Client: How does a nanobody grip a site where aromatic and aliphatic side chains lie among acidic and polar ones? My target is an Imm1 family immunity protein from Burkholderia.

Target sequence: MYADDFDGENEVATLDELIEFLGRKPAFNANNFTLTFEDDGFPQLNIFSKDEIAVVYYMDAGENFVSQGRSREVAVETFYENKLGGEVKLAKSCVVAKDEAIEAAKQFFSTRKRPDVLSWDEL

Starting nanobody: QVQLVESGGGLVQAGGSLRLSCAASGFTSSIFLMWWYRQAPGKEREWVAAIRISNGGKWYADSVKGRFTISRDNAKNTVYLQMNSLKPEDTAVYYCNVITLPEDEPQKSYWGQGTQVTVSA

Here is the predicted structure of the unmutated complex.
Amino acid sequence: MYADDFDGENEVATLDELIEFLGRKPAFNANNFTLTFEDDGFPQLNIFSKDEIAVVYYMDAGENFVSQGRSREVAVETFYENKLGGEVKLAKSCVVAKDEAIEAAKQFFSTRKRPDVLSWDEL
Amino acid sequence: QVQLVESGGGLVQAGGSLRLSCAASGFTSSIFLMWWYRQAPGKEREWVAAIRISNGGKWYADSVKGRFTISRDNAKNTVYLQMNSLKPEDTAVYYCNVITLPEDEPQKSYWGQGTQVTVSA
């Protein structure tokens, strides 16, 4: 699996390596992960992580989804594109716990399919 | 008002080249991904190329690798598809798609109207 974050490209070969990688917080107590299997880049899992929360995207060539959280509040959370900042405001209704995002990533690693441990909104 | 405007389609002989453009305007959310898709008559729509706007990461379908190049001009909010060594099987309507990052917007995925590419034998 190819795994990118704020510090660049990495490869992870095991679930233990994936879990360790997903624990990295290089700046702002945050990270931005991109998980792919091969050079074709799809399916792809994208994780915005900050503190103990995340927003997750599953992208598969026209079948694209964002995580559905529990909040019904019309509000945003600030996340970051890179270690220099690049602030992005994501809908609070899409926010899940970081532990749930990690479980989704583990399931994606094992199946190469959209994780069913999260609820999703289609894009 | 959100707009995606494709241009650069046309008729070309096999072995020729075309450059498609997708100009994006009116977006208040950050753009996450821009895609090129194509659909030939009687076939399912298929992705061709994608670019991650923030870092320039690029991906290609196997059928176009080495012939097509996706690129961006962030100053113009425009994505290009350079199509070289065109084949008759590349004949399709080419669509631009934009995925935005989620905000309080009613829509997070946007499609252009398409541009026709016809490659004659």

Consultant: It has to cover the greasy patches without leaving buried polar groups unpartnered. All structures and binding effects here are computed, not measured. Numbering runs sequentially along each chain, without an antibody scheme, and each mutant is built on and compared with the running best.

Client: What does I99V do in the binder's CDR3?

Consultant: Predicted binding is weaker. Ile99 rests on target Met59, while the shorter valine only grazes target Asn64 and Leu123. Binder Leu101 and Pro102 also leave target Tyr57, suggesting that one methyl group helps seat the loop.

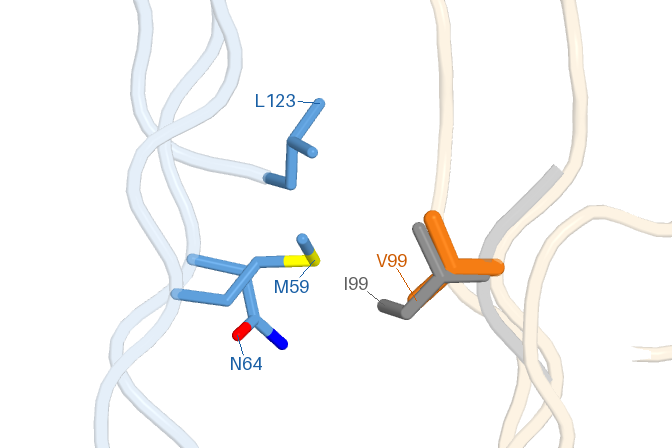
I99V beside target Met59, Asn64 and Leu123, with the old side chain gray, the new one orange and target residues blue. Only one of the repeated predictions is pictured each time, with dashes for its possible hydrogen bonds; the text follows the consensus of the predictions, so the two can differ.

Client: And W59F, in CDR2?

Consultant: Computed binding goes down. Both rings cover target Asp40, Gly41 and Phe42, but with phenylalanine, binder Arg52 and Ser54 lose their polar links to target Glu81. The larger ring may hold CDR2 in position.

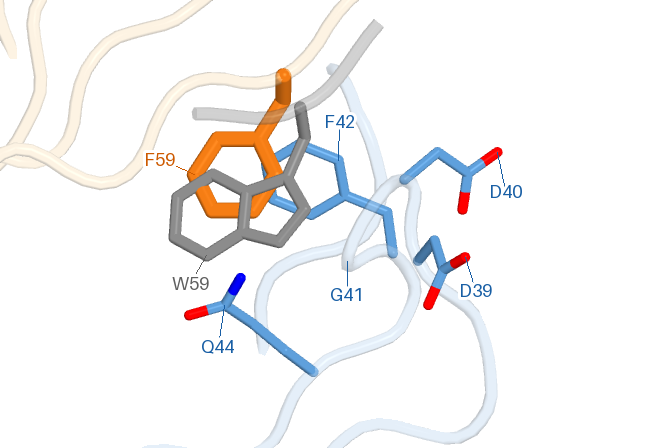
W59F with target Asp40, Gly41 and Phe42.

Client: What about F32P, in CDR1?

Consultant: It brings a large predicted loss. Binder Phe32 lies against target Asn46, Phe48 and Tyr57. Proline removes the aromatic ring and constrains the backbone; either could matter, but the mutant has no reliable pose to inspect.

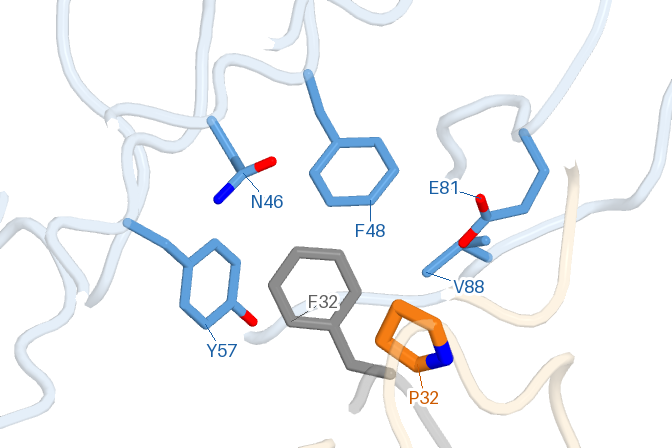
F32P with target Asn46, Phe48 and Tyr57.

Client: How does E103N fare in CDR3?

Consultant: Predicted binding is about the same. Glu103 leans on target Lys89 without a salt bridge, and asparagine merely brushes Lys89 and Ala91. The charge seems dispensable.

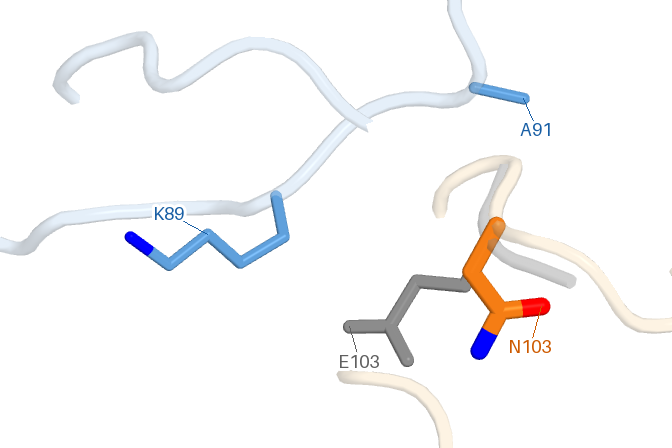
E103N near target Lys89 and Ala91.

Client: And S109N, further along that loop?

Consultant: It is predicted to stabilize the complex. Both side chains touch target Leu123. Elsewhere, binder Trp59 gains contact with target Gln44, while binder Tyr37 loses its packing on target Gly62. These shifts offer no clear explanation, but Asn109 joins the running best.

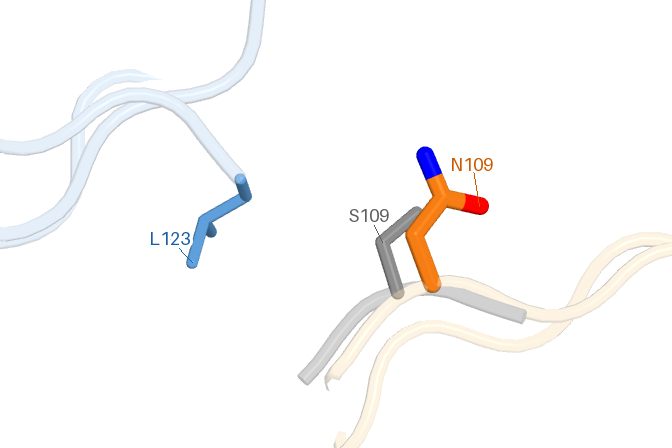
S109N beside target Leu123.

Client: What does E103S do on that background?

Consultant: The prediction hardly moves. Glu103 now only skims target Lys89 and Ala91, and serine skims Ala91 alone. This position appears peripheral, and glutamate stays.

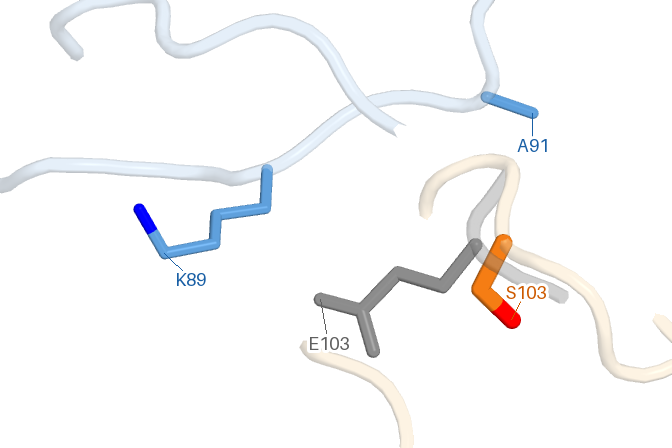
E103S near target Lys89 and Ala91.

Client: What about the isomer swap L101I, in CDR3?

Consultant: The mutant is inferior by the score. Leu101 nestles among target Phe48, Tyr57, Val88 and Leu90. Isoleucine keeps the aliphatic partners but misses both rings, and binder Pro102 comes off Leu90. Branching nearer the backbone probably fits this hydrophobic patch less well.

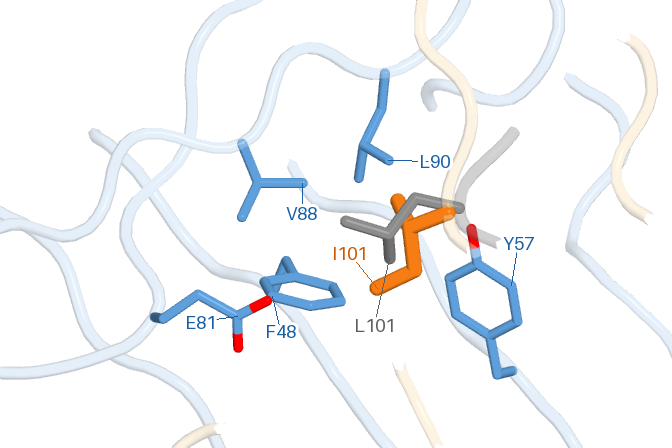
L101I among target Phe48, Tyr57, Val88 and Leu90.

Client: And N109L?

Consultant: Predicted binding is much weaker. Although greasier than asparagine, leucine scarcely reaches target Leu123. Despite some new packing elsewhere, binder Arg52 loses a hydrogen bond to target Asn46, Leu101 leaves target Phe48, and Lys108 leaves Leu123. The disturbance seems to spread across the interface.

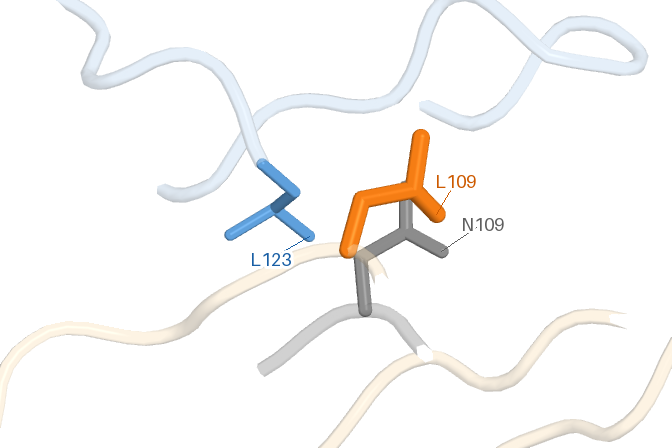
N109L beside target Leu123.

Client: How does P102A fare in CDR3?

Consultant: It gives a large predicted gain. Pro102 sits against target Tyr57, Leu90 and Cys94. Alanine trades that packing for target Val66, keeps the backbone hydrogen bond to target Ala91, and adds one from its backbone to Tyr57. Proline lacks an amide hydrogen, so freeing that donor plausibly explains the gain. Ala102 is carried forward.

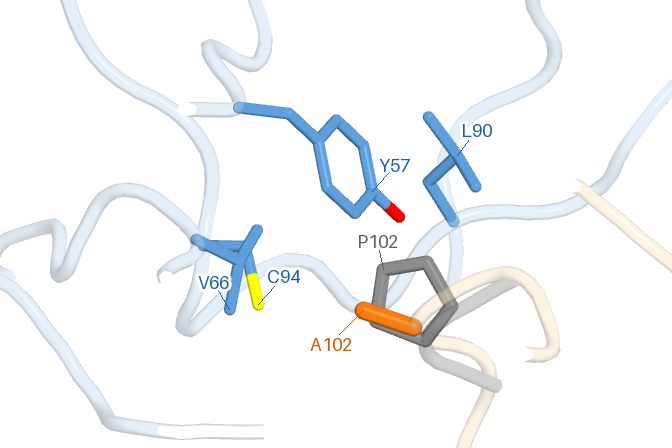
P102A with target Tyr57, Val66, Leu90 and Cys94.

Client: What does S54K do in CDR2?

Consultant: Computed binding drops sharply. Ser54 hydrogen-bonds to target Glu81. Lysine touches that acid but forms neither a hydrogen bond nor a salt bridge, and binder Arg52 loses its bond to target Asn46. An opposite charge apparently needs the right geometry to help.

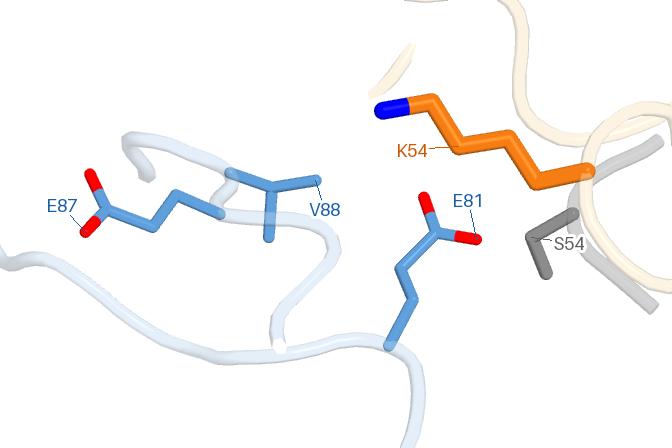
S54K beside target Glu81.

Client: And R52I, in the same loop?

Consultant: It is predicted to destabilize the complex greatly. Arg52 forms a salt bridge with target Glu81 and hydrogen bonds with target Asn32 and Asn46. Isoleucine can make none of these, and binder Ser54 loses its bond to Glu81 too. A new hydrogen bond from binder Asn55 to target Thr34 evidently cannot compensate.

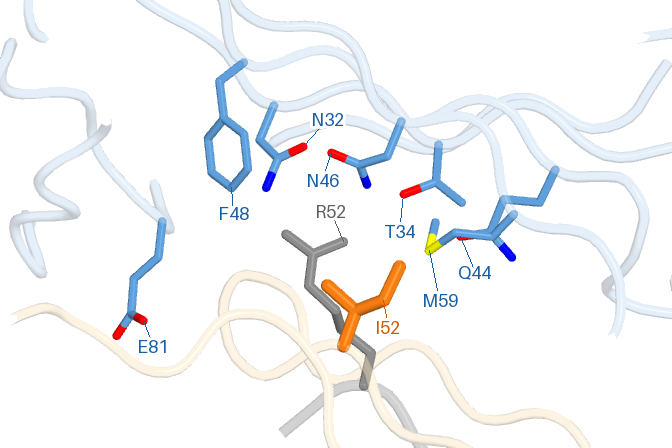
R52I with target Asn32, Thr34, Asn46 and Glu81.

Client: What about reversing the charge with R52E?

Consultant: That is a large predicted loss, with no dependable pose. Glutamate would put an acid near target Glu81, where arginine supplies a positive partner. Repulsion is plausible, though the isoleucine result suggests that losing arginine's bonds is costly enough.

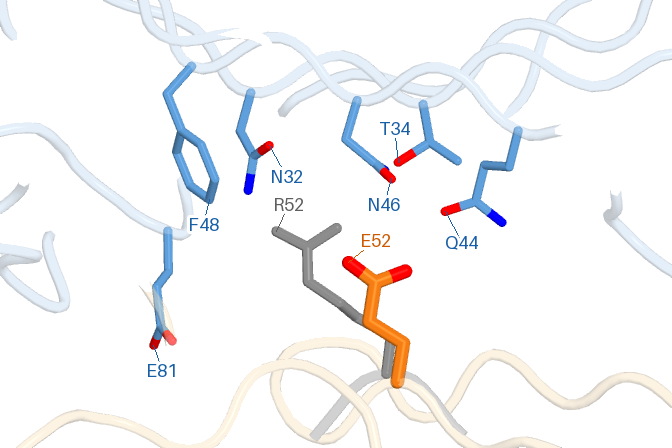
R52E with target Asn32, Asn46 and Glu81.

Client: How does D104E fare in CDR3?

Consultant: Computed binding is essentially unchanged. Asp104 is only in glancing contact with target Ala75, Val76 and Ala91. Glutamate reaches Val76 and hydrogen-bonds to the Ala75 backbone, while binder Glu103 slips off target Lys89. The cost of partly burying an acid may offset the new contacts, and aspartate stays.

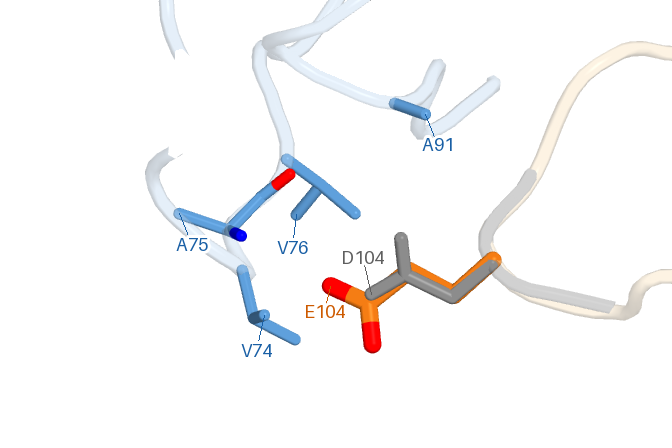
D104E with target Ala75, Val76 and Ala91.

Client: And S54N?

Consultant: Predicted binding is weaker. Like serine, asparagine touches and hydrogen-bonds to target Glu81, so the contacts don't explain the difference. Its extra bulk may be awkward here.

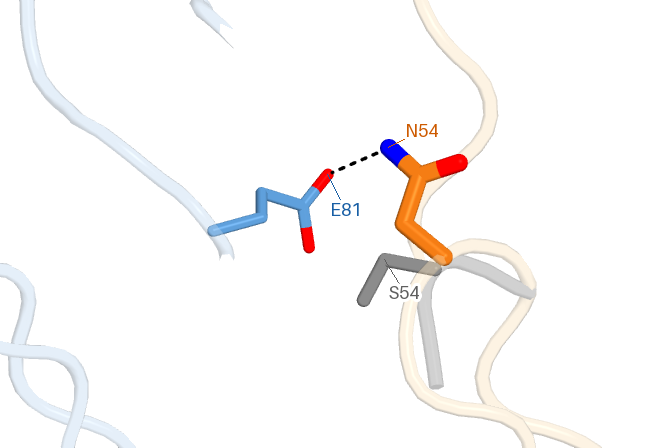
S54N beside target Glu81.

Client: What does L101R do?

Consultant: The mutant is far inferior by the score, and its placement is uncertain. Arginine would bring a charge into leucine's seat among target Phe48, Tyr57, Val88 and Leu90. Together with isoleucine, this suggests that the patch selects for both hydrophobicity and shape.

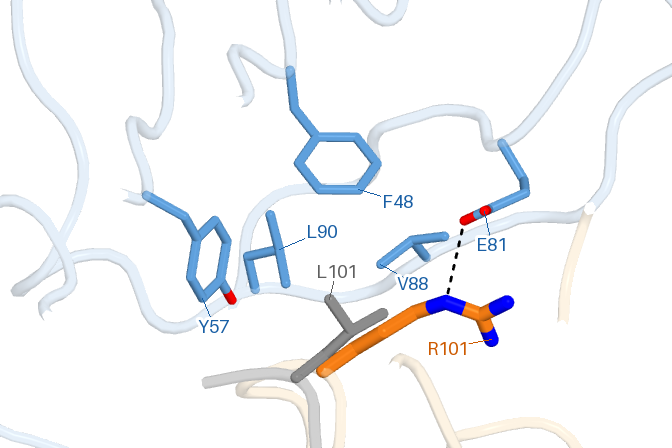
L101R among target Phe48, Tyr57, Val88 and Leu90.

Client: What about S54H?

Consultant: Computed binding goes down. Histidine keeps serine's contact with target Glu81 but loses the hydrogen bond. Since lysine, asparagine and histidine all fall short, even when the bond survives, serine's small size probably matters.

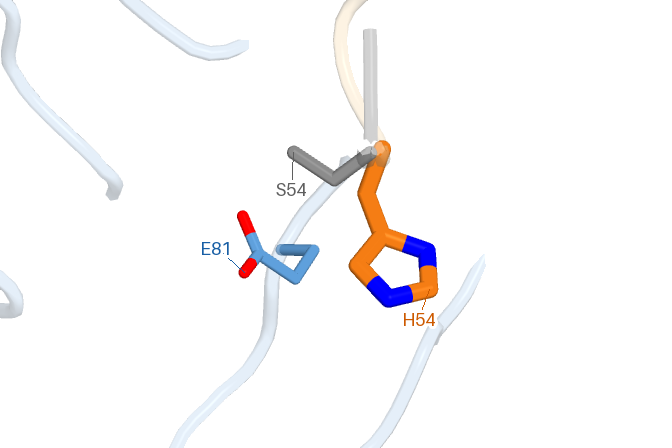
S54H beside target Glu81.

Client: And W35Y, at the edge of CDR1?

Consultant: It is a predicted loss. Tyrosine keeps tryptophan's contacts with target Phe42 and Ala61, and adds a hydrogen bond to target Asn64. Those contacts leave the loss unexplained, though the broader indole may cover the nonpolar surface better.

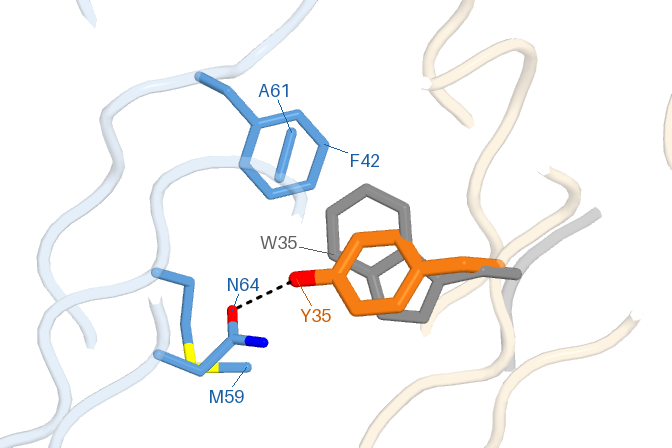
W35Y with target Phe42, Ala61 and Asn64.

Client: How does D104L fare?

Consultant: Predicted binding is stronger. Where aspartate hardly touches, leucine settles against target Val74, Val76 and Ala91, although binder Glu103 leaves target Lys89. As the longer glutamate makes no difference, nonpolar character seems to count for more than reach alone. Leu104 is kept.

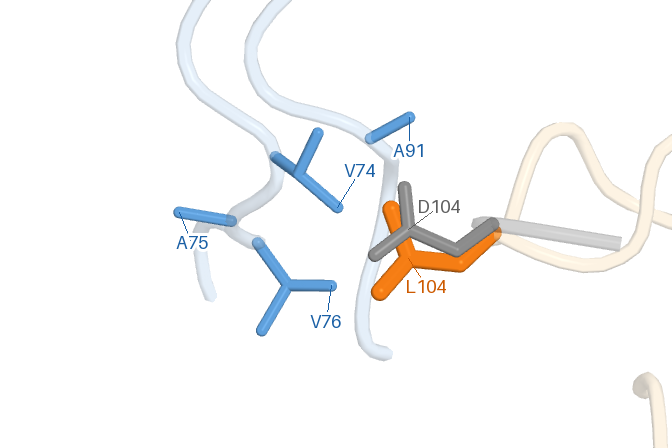
D104L with target Val74, Val76 and Ala91.

Client: Which design comes out best overall?

Consultant: The one carrying P102A+D104L+S109N, all in CDR3. Its predicted binding is much stronger than the starting nanobody's, and its interface is modelled with confidence.

Final sequence: QVQLVESGGGLVQAGGSLRLSCAASGFTSSIFLMWWYRQAPGKEREWVAAIRISNGGKWYADSVKGRFTISRDNAKNTVYLQMNSLKPEDTAVYYCNVITLAELEPQKNYWGQGTQVTVSA

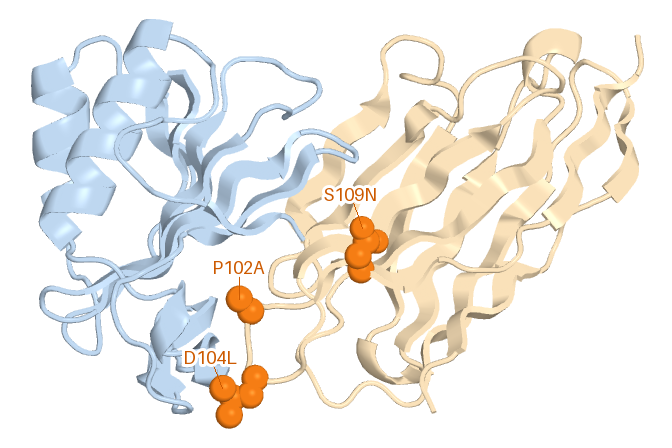
The final complex, with the target pale blue, the binder pale orange and the side chains that differ from the start as orange spheres.

Client: So what does this target want from a binder?

Consultant: The predictions favor large aromatics at binder positions 32, 35 and 59: phenylalanine by target Tyr57, and both tryptophans on target Phe42. Target Glu81 is best met by Arg52 and a small hydrogen-bonding Ser54.

In CDR3, they favor Ile99 on target Met59, Leu101 in the patch around target Phe48, and Leu104 against target Val74 and Val76. Position 102 does better with alanine, whose backbone can bond to target Tyr57. Asparagine suits 109, for unclear reasons, while 103 tolerates the polar replacements tried.

They argue against proline at 32 or 102, smaller rings at 35 or 59, losing arginine at 52, bulk at 54, valine at 99, charge or altered branching at 101, and leucine at 109. An added hydrogen bond or a greasier side chain appears to help only where it fits its surroundings.